# Nanobody variants against a KEOPS Pcc1-like subunit

The target is the KEOPS complex Pcc1-like subunit from Methanosalsum, possibly a single domain of it.

Target sequence: MELTSRSIFEISDNSIARYIYDTLLPEIETPVSDRSNVMLFLEDNTLIMTVQSSDIISMRSALNTWLRLIAISYEIFNKLEADSALEI

Starting nanobody, numbered sequentially along the chain: EVQLVESGGGLVQAGGSLGLSCSASGLTFSRYYMGWYRQAPGKQREFVARIGNAGYASYADTVKGRFTISRDNAKNTVYLQMNSLKPEDTAVYYCSSLNVYFEEYWGQGTLVTVSS

Folding the sequences together gives this model.
């Protein structure tokens, strides 16, 4: 049985959405699993993560991994943005 | 209803360059990953290059540094610029598209022949 999920993130700052897209796509494209497939889409400031897996265990694992990485990337961008603003 | 039409294939000498293009219709182009795959006679279809809907490009190791994928959303077209061509690049090259639901569409292919 194929399971599919879509996680939709409407991010108010397009720069953050772009940063997450550019930062995570290399990580998603590099690791390939026979049990799950992950893709990331960016439409303006809407980030869409799509996961397809063969079972619920693989789905949970993929979601836990990639949602955490999205959150970390968001936090890193905010730290970088704050540092750049102080440099003006 | 979705149609992908490749063009630009032909005969080229080793070391030469060739540009492929793929025109897409019947889809909202900016919402799709676009890609190129190739199949040499007697071999399985293999990944060449892919470009995400927002422009991130990735390549097979065998073509990195020689091939460049790009897209023009205004023209609903994806391109593959192939430089430093080798006889082992000889294949039928297929355009592909993929949406958020993992629905795939394929073109009919265009033949590229690289002579030594």
């Amino acid at each position: 049985m194929e399971l599919t999920s879509r996680s939709i993130f409407e991010i108010s700052d397009n720069s953050i959405a772009r940063y997450i897209y550019d930062t995570l796509l290399p990580e998603i494209e590099t690791p390939v699993s026979d049990r799950s497939n992950v893709m990331l889409f960016l439409e303006d400031n809407t980030l869409i993560m799509t996961v397809q897996s063969s079972d619920i265990i693989s789905m949970r694992s993929a979601l836990n991994t990639w949602l955490r990485l999205i959150a970390i990337s968001y936090e890193i961008f905010n730290k970088l943005e704050a540092d750049s603003a102080l440099e003006i | 209803e979705v149609q992908l039409v490749e063009s630009g294939g032909g005969l080229v000498q080793a070391g030469g360059s060739l540009g492929l293009s793929c025109s897409a219709s019947g889809l909202t182009f900016s919402r799709y990953y676009m890609g190129w795959y190739r199949q040499a006679p007697g071999k399985q279809r293999e990944f060449v290059a892919r470009i995400g809907n927002a422009g991130y490009a990735s390549y097979a190791d065998t073509v990195k540094g020689r091939f460049t994928i790009s897209r023009d959303n205004a023209k609903n077209t994806v391109y593959l610029q192939m430089n430093s061509l080798k006889p082992e690049d000889t294949a039928v090259y297929y355009c592909s598209s993929l949406n958020v639901y993992f629905e795939e569409y394929w073109g009919q292919g265009t033949l590229v022949t690289v002579s030594s």

All structures and binding outcomes here are computed predictions, untested by experiment.

## 1. Y56L/F102P

How does the starting nanobody, the first reference, respond to Y56L in CDR2 and F102P in CDR3?

Prediction: The modelled interface deteriorates, and the reference stays. Both swaps remove aromatic rings, but neither design has a reliable pose, so contacts cannot explain the difference.

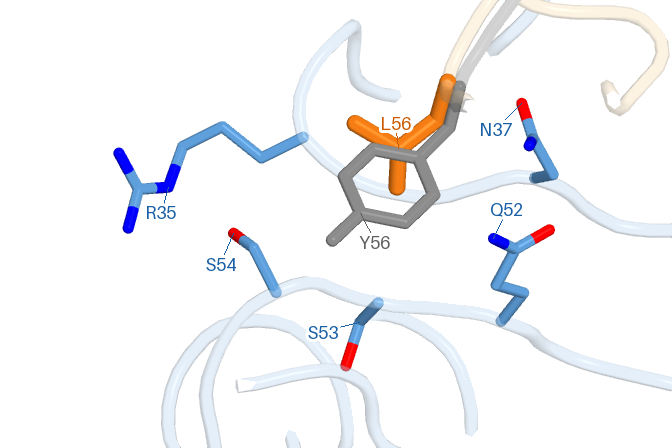
Y56L near target N37 and Q52, with the old binder laid onto the new pose (old side chain gray, new orange, target blue). Only one of the repeated predictions is pictured each time, with dashes for its possible hydrogen bonds; a bond that most other predictions lack is treated as absent in the text.

## 2. R50Y/G52A

What follows from R50Y/G52A in CDR2?

Prediction: The modelled interface improves, and this variant becomes the reference. A credible pose emerges, with binder Y50 against target T30 and binder A52 against L25 in a target helix. Losing a flexible charge and adding a methyl group may help the loop settle there, though the swaps' shares are unknown.

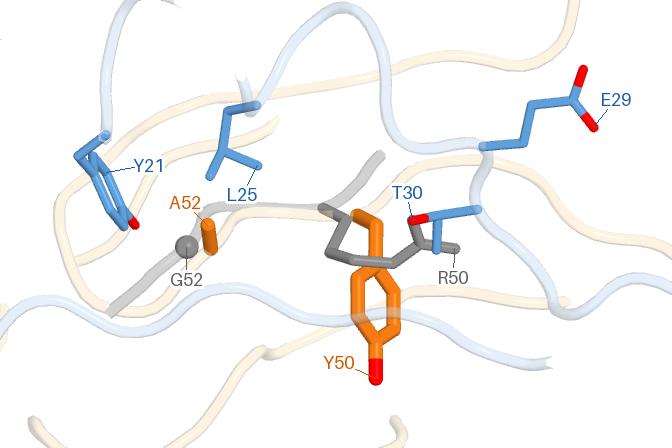
R50Y/G52A with target Y21, L25, E29 and T30.

## 3. A54I/Y101W

What happens with A54I in CDR2 and Y101W in CDR3?

Prediction: Binding is predicted to be much weaker, so the reference holds. In the reference, binder A54 nestles against target Y21 and L42, its backbone hydrogen-bonding to Y21, while binder Y101 rests on target R6. The variant has no dependable pose. Isoleucine's branching or tryptophan's larger ring could be responsible.

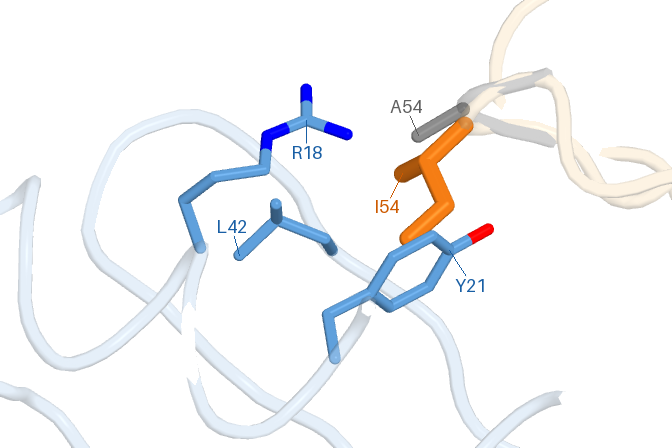
A54I laid onto the earlier pose, beside target R18, Y21 and L42.

## 4. Y33L/F102P

How does the complex take Y33L in CDR1 with F102P?

Prediction: The pair is predicted to destabilize it severely and is dropped. Binder Y33 normally covers target M39, L40 and F41 and hydrogen-bonds to the L40 backbone. Binder F102 spreads over target T4, M39, T50, V51 and Q52. No reliable pose survives, plausibly because two broad contacts with the target's strands shrink at once, and leucine has no hydroxyl to offer.

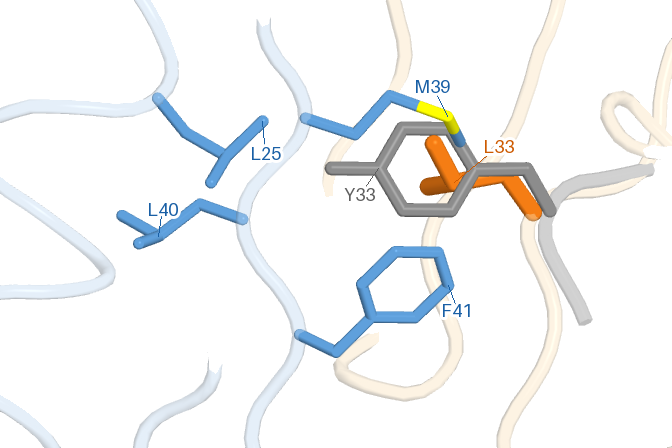
Y33L laid onto the earlier pose, near target M39, L40 and F41.

## 5. Y56V/N99Y

What comes of combining Y56V with N99Y in CDR3?

Prediction: The modelled interface deteriorates sharply, leaving the reference in place. Binder Y56 lies on target L25 and P26, whereas binder N99 only grazes target M39 and F41. The variant cannot be placed with confidence. Valine may be too short to reach the helix, or the new tyrosine may crowd CDR3.

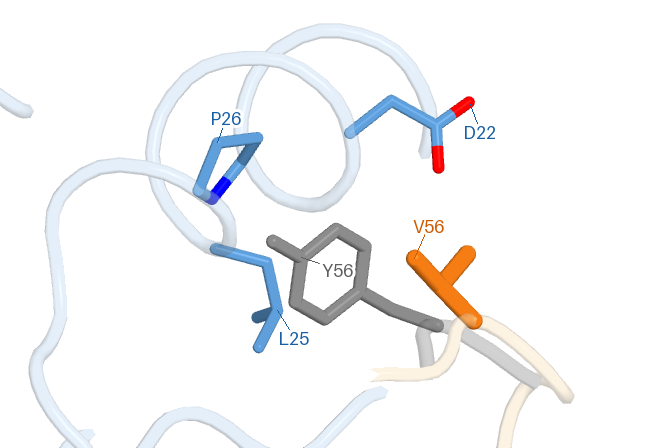
Y56V laid onto the earlier pose, beside target D22, L25 and P26.

## 6. V100Y/F102W

What do V100Y/F102W do in CDR3?

Prediction: The variant is predicted to bind more tightly and becomes the reference. Binder Y100 keeps valine's contacts with target R6, F41 and T50, adding I48 and a backbone hydrogen bond to T50. Binder W102 gives up target T4 but reaches N37 and V38, and also hydrogen-bonds to T50. Tryptophan's broad ring and NH group seem well suited to this mixed polar and nonpolar surface. Together the gains apparently outweigh a lost contact between binder F47 and target P31.

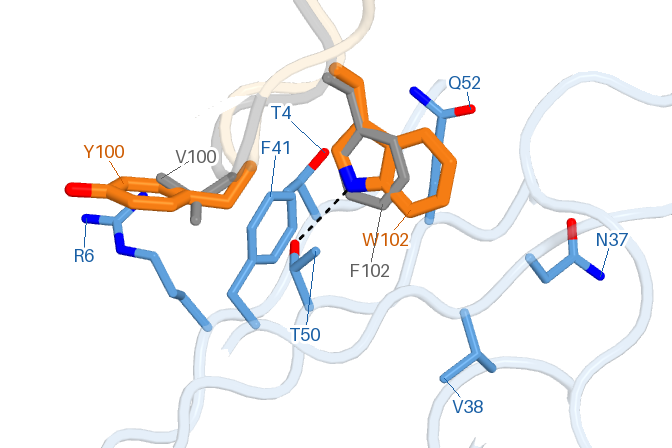
V100Y/F102W with target R6, N37, V38, F41, T50 and Q52.

## 7. A52T/Y101D

How does A52T/Y101D compare with the reference?

Prediction: It is predicted to bind far more weakly and is set aside. Binder A52 just brushes target Y21 and L25, and binder Y101 leans on target R6. Aspartate might seem a natural partner for arginine, yet no convincing pose forms. Losing the ring may be costly, or threonine may fit poorly by the helix.

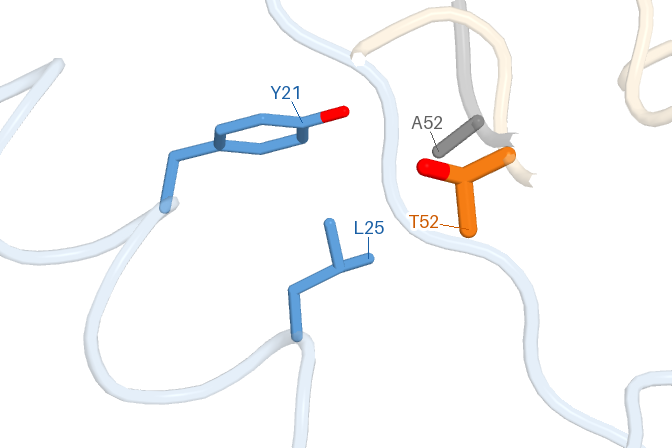
A52T beside target Y21 and L25.

## 8. A52G/Y100P

What is the effect of A52G/Y100P?

Prediction: These swaps are predicted to destabilize the complex greatly, and neither is kept. Binder G52 grazes only target Y21, losing L25. Binder P100 retains target F41 but loses R6, I48 and T50, including the backbone hydrogen bond. The bonds from binder N53 to target Y21 and binder W102 to target T50 also vanish. Proline, which is rigid and lacks a backbone NH, may distort CDR3, while glycine may loosen CDR2.

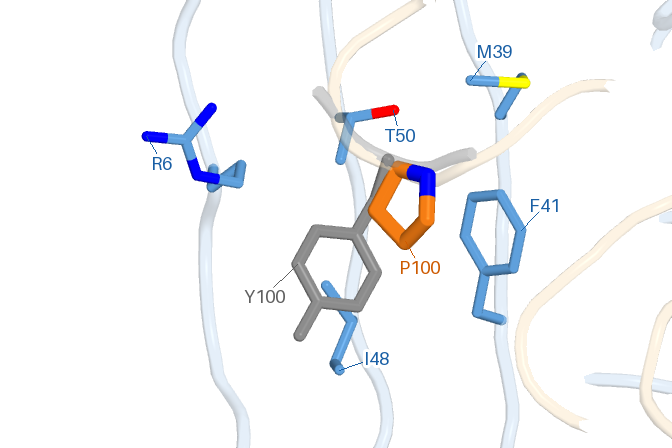
Y100P with target R6, F41, I48 and T50.

## 9. S96N/Y101F

Where does S96N/Y101F, in CDR3, leave the design?

Prediction: The modelled interface is essentially unchanged, so the reference stays. Binder S96 has no lasting target contact, and N96 merely skims target V32. Binder F101 rests on target R6 as tyrosine does, suggesting that the ring matters more there than the hydroxyl.

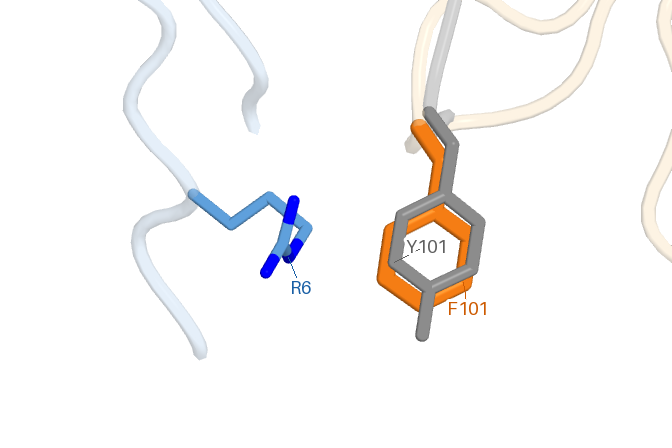
Y101F beside target R6.

## 10. A54D/Y56F

What results from A54D/Y56F in CDR2?

Prediction: Much weaker binding is predicted, and the reference remains. Binder A54 sits against target Y21 and L42, with backbone hydrogen bonds to R18 and Y21, while binder Y56 covers target L25 and P26. The variant lacks a trustworthy pose. Phenylalanine preserves the ring, so a charge beside nonpolar side chains is the likelier problem, although the swaps are not tested separately.

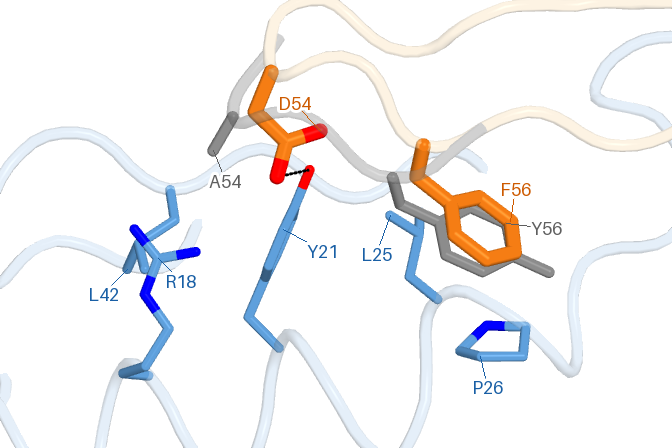
A54D/Y56F with target R18, Y21, L25, P26 and L42.

## 11. A54L/Y100P

How does the design fare with A54L/Y100P?

Prediction: The modelled interface deteriorates, and the variant is discarded. Binder L54 still touches target Y21 and L42 and keeps the backbone bond to Y21, so a larger side chain can fit here. The bond to target R18 disappears, however, as does binder R31's contact with target E43. Binder P100 again holds only target F41, which supports the idea that proline suits this position poorly.

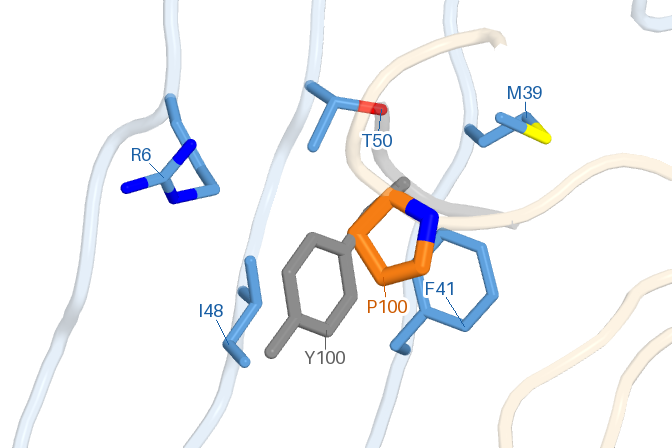
Y100P with target R6, M39, F41, I48 and T50.

## 12. Y33P/A54V

What does Y33P/A54V do to the complex?

Prediction: It is predicted to destabilize the complex heavily, so the reference stands. No reliable pose is found. Proline at binder position 33 lacks the ring and hydroxyl that meet target M39, L40 and F41. Valine at binder position 54 branches close to the backbone, like isoleucine and unlike leucine, and may sit awkwardly against target Y21 and L42. Either swap could account for the result.

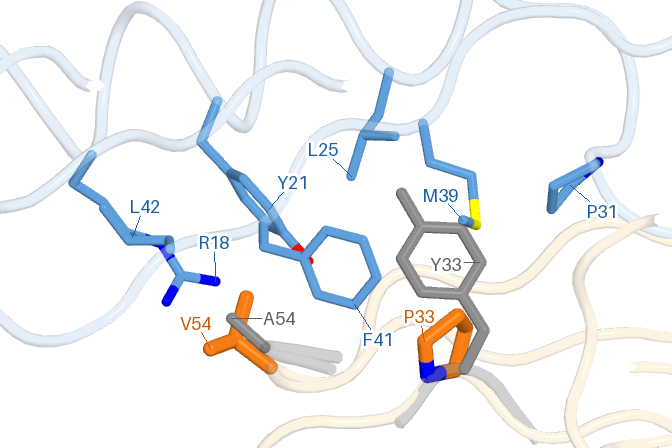
Y33P/A54V laid onto the earlier pose, near target Y21, M39, F41 and L42.

## 13. Y50R/W102F

What happens when Y50R/W102F restores two starting residues?

Prediction: The variant is predicted to bind more weakly and is not adopted. Binder R50 trades contacts with target T30 and P31 for a salt bridge to E29, which binder Y56 and S58 now also reach. Binder F102 regains target T4 but loses N37, V38, M39, V51 and the hydrogen bond to T50. Binder Y100 also lets go of target T50, and binder A54 loses its bond to target R18. The gains around E29 apparently cannot offset these losses.

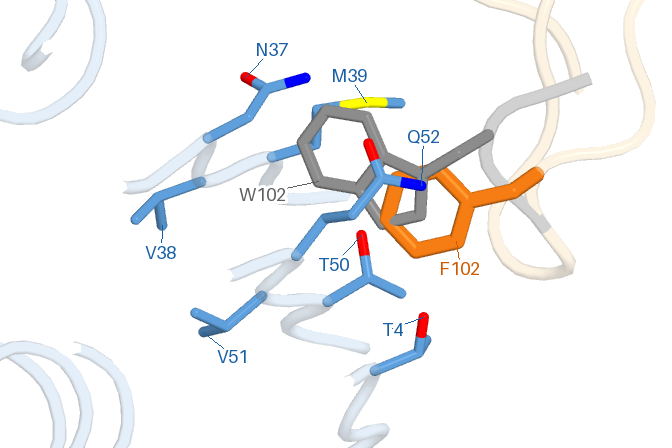
W102F with target T4, N37, V38, M39, T50 and Q52.

## 14. L98I/Y100N

What changes with L98I/Y100N in CDR3?

Prediction: The swaps are predicted to stabilize the complex, and this variant becomes the reference. Binder I98 touches target M39, as leucine does. Binder N100 no longer packs against target T50 but keeps the backbone bond to it, along with contacts to R6, F41 and I48. A ring therefore seems unnecessary at position 100. The contacts do not explain the gain, and neither swap can be credited alone.

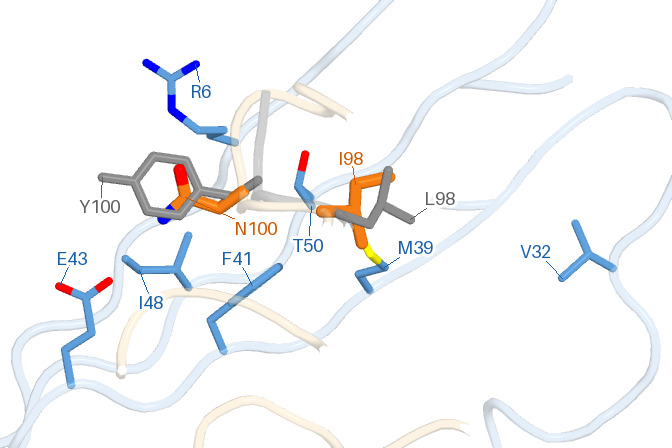
L98I/Y100N with target R6, M39, F41, I48 and T50.

## 15. Y50F/N53H

How does Y50F/N53H, in CDR2, affect the interface?

Prediction: The modelled interface deteriorates badly, and the reference is retained. Binder Y50 only brushes target L25 and E29, whereas binder N53 lies against target F41 and hydrogen-bonds to Y21 and the L42 backbone. The variant has no credible pose. Histidine may be unable to reproduce the amide's link between helix and strand, though the missing tyrosine hydroxyl could also matter.

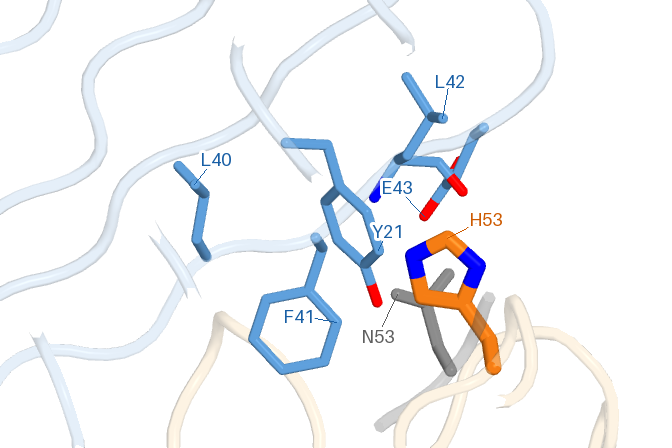
N53H laid onto the earlier pose, beside target Y21, F41 and L42.

## 16. S58H/E104Q

What follows from S58H in CDR2 and E104Q in CDR3?

Prediction: Binding is predicted to stay about the same, and the reference is unchanged. Binder H58 preserves serine's hydrogen bond to target E29 and adds some packing against it, to no evident benefit. Binder position 104 makes no steady target contact with either side chain, which may be why losing its charge matters little.

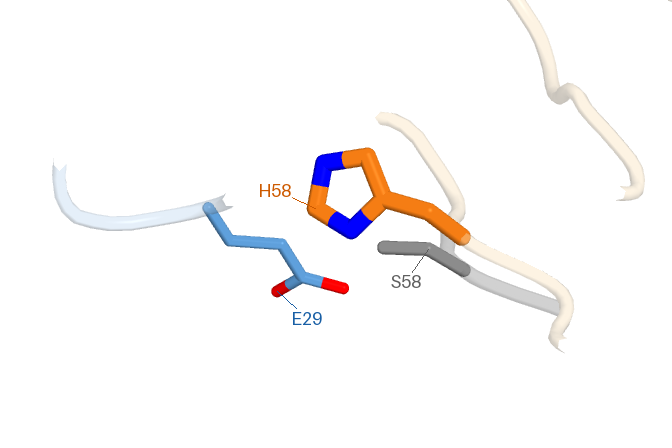
S58H beside target E29.

## 17. N53S/G55S

What is the outcome of N53S/G55S in CDR2?

Prediction: This variant is predicted to bind far more weakly, so the reference stays. No dependable pose remains. Serine may be too short to span target Y21 and the L42 backbone as binder N53 does. Binder G55 scarcely touches target Y21, but the loop may need glycine's backbone freedom.

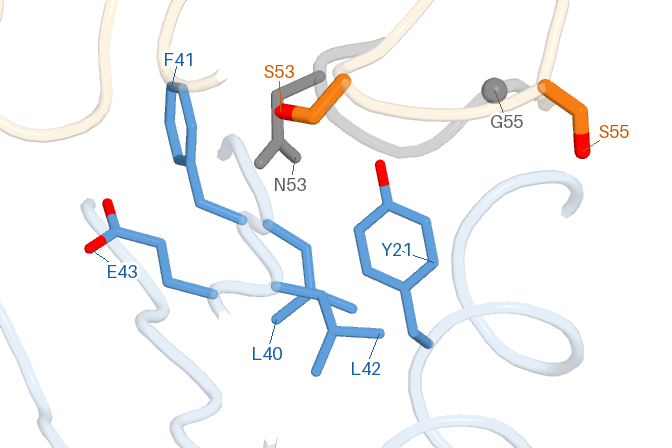
N53S/G55S laid onto the earlier pose, near target Y21, F41 and L42.

## The best design

The best design is variant 14, which differs from the start by R50Y/G52A/L98I/V100N/F102W. Its modelled interface is far better than the starting one, though predicted with only moderate confidence.

Final sequence: EVQLVESGGGLVQAGGSLGLSCSASGLTFSRYYMGWYRQAPGKQREFVAYIANAGYASYADTVKGRFTISRDNAKNTVYLQMNSLKPEDTAVYYCSSINNYWEEYWGQGTLVTVSS

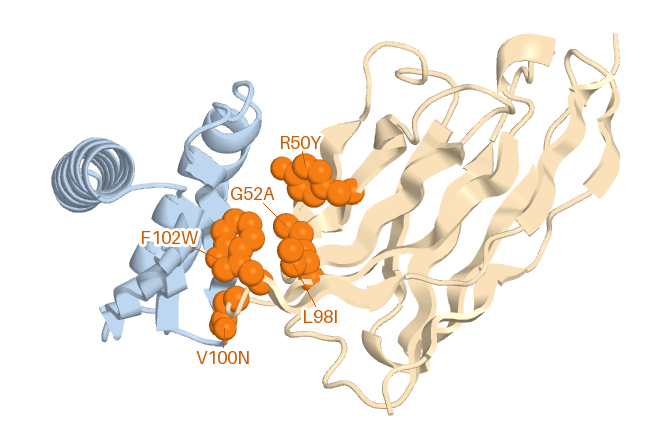
The final complex, with the target pale blue, the binder pale orange and side chains that differ from the start as orange spheres.

## What this target wants

The predictions favor a binder that grips both the target's strands and the neighboring helix, although paired swaps leave individual preferences tentative.

On the strands, they favor tyrosine at binder position 33, covering target M39 to F41, and tryptophan at 102, spanning target N37 to M39 and T50 to Q52. Binder position 100 does best as asparagine, paired with nonpolar I98, and keeps a backbone bond to target T50. Tyrosine or phenylalanine serves at binder position 101 against target R6.

Toward the helix, they favor binder N53 bridging target Y21 and L42, a small A54 with backbone bonds to target R18 and Y21, and Y56 over target L25 and P26. The binder's Y50/A52 pair accompanies the first credible pose. Binder R31 adds a salt bridge to target E43, and serine or histidine at binder position 58 supplies a hydrogen bond to target E29.

The predictions argue against proline at binder positions 33, 100 or 102, replacing N53 or G55, enlarging or charging A54, and removing the rings at 33, 56, 101 or 102.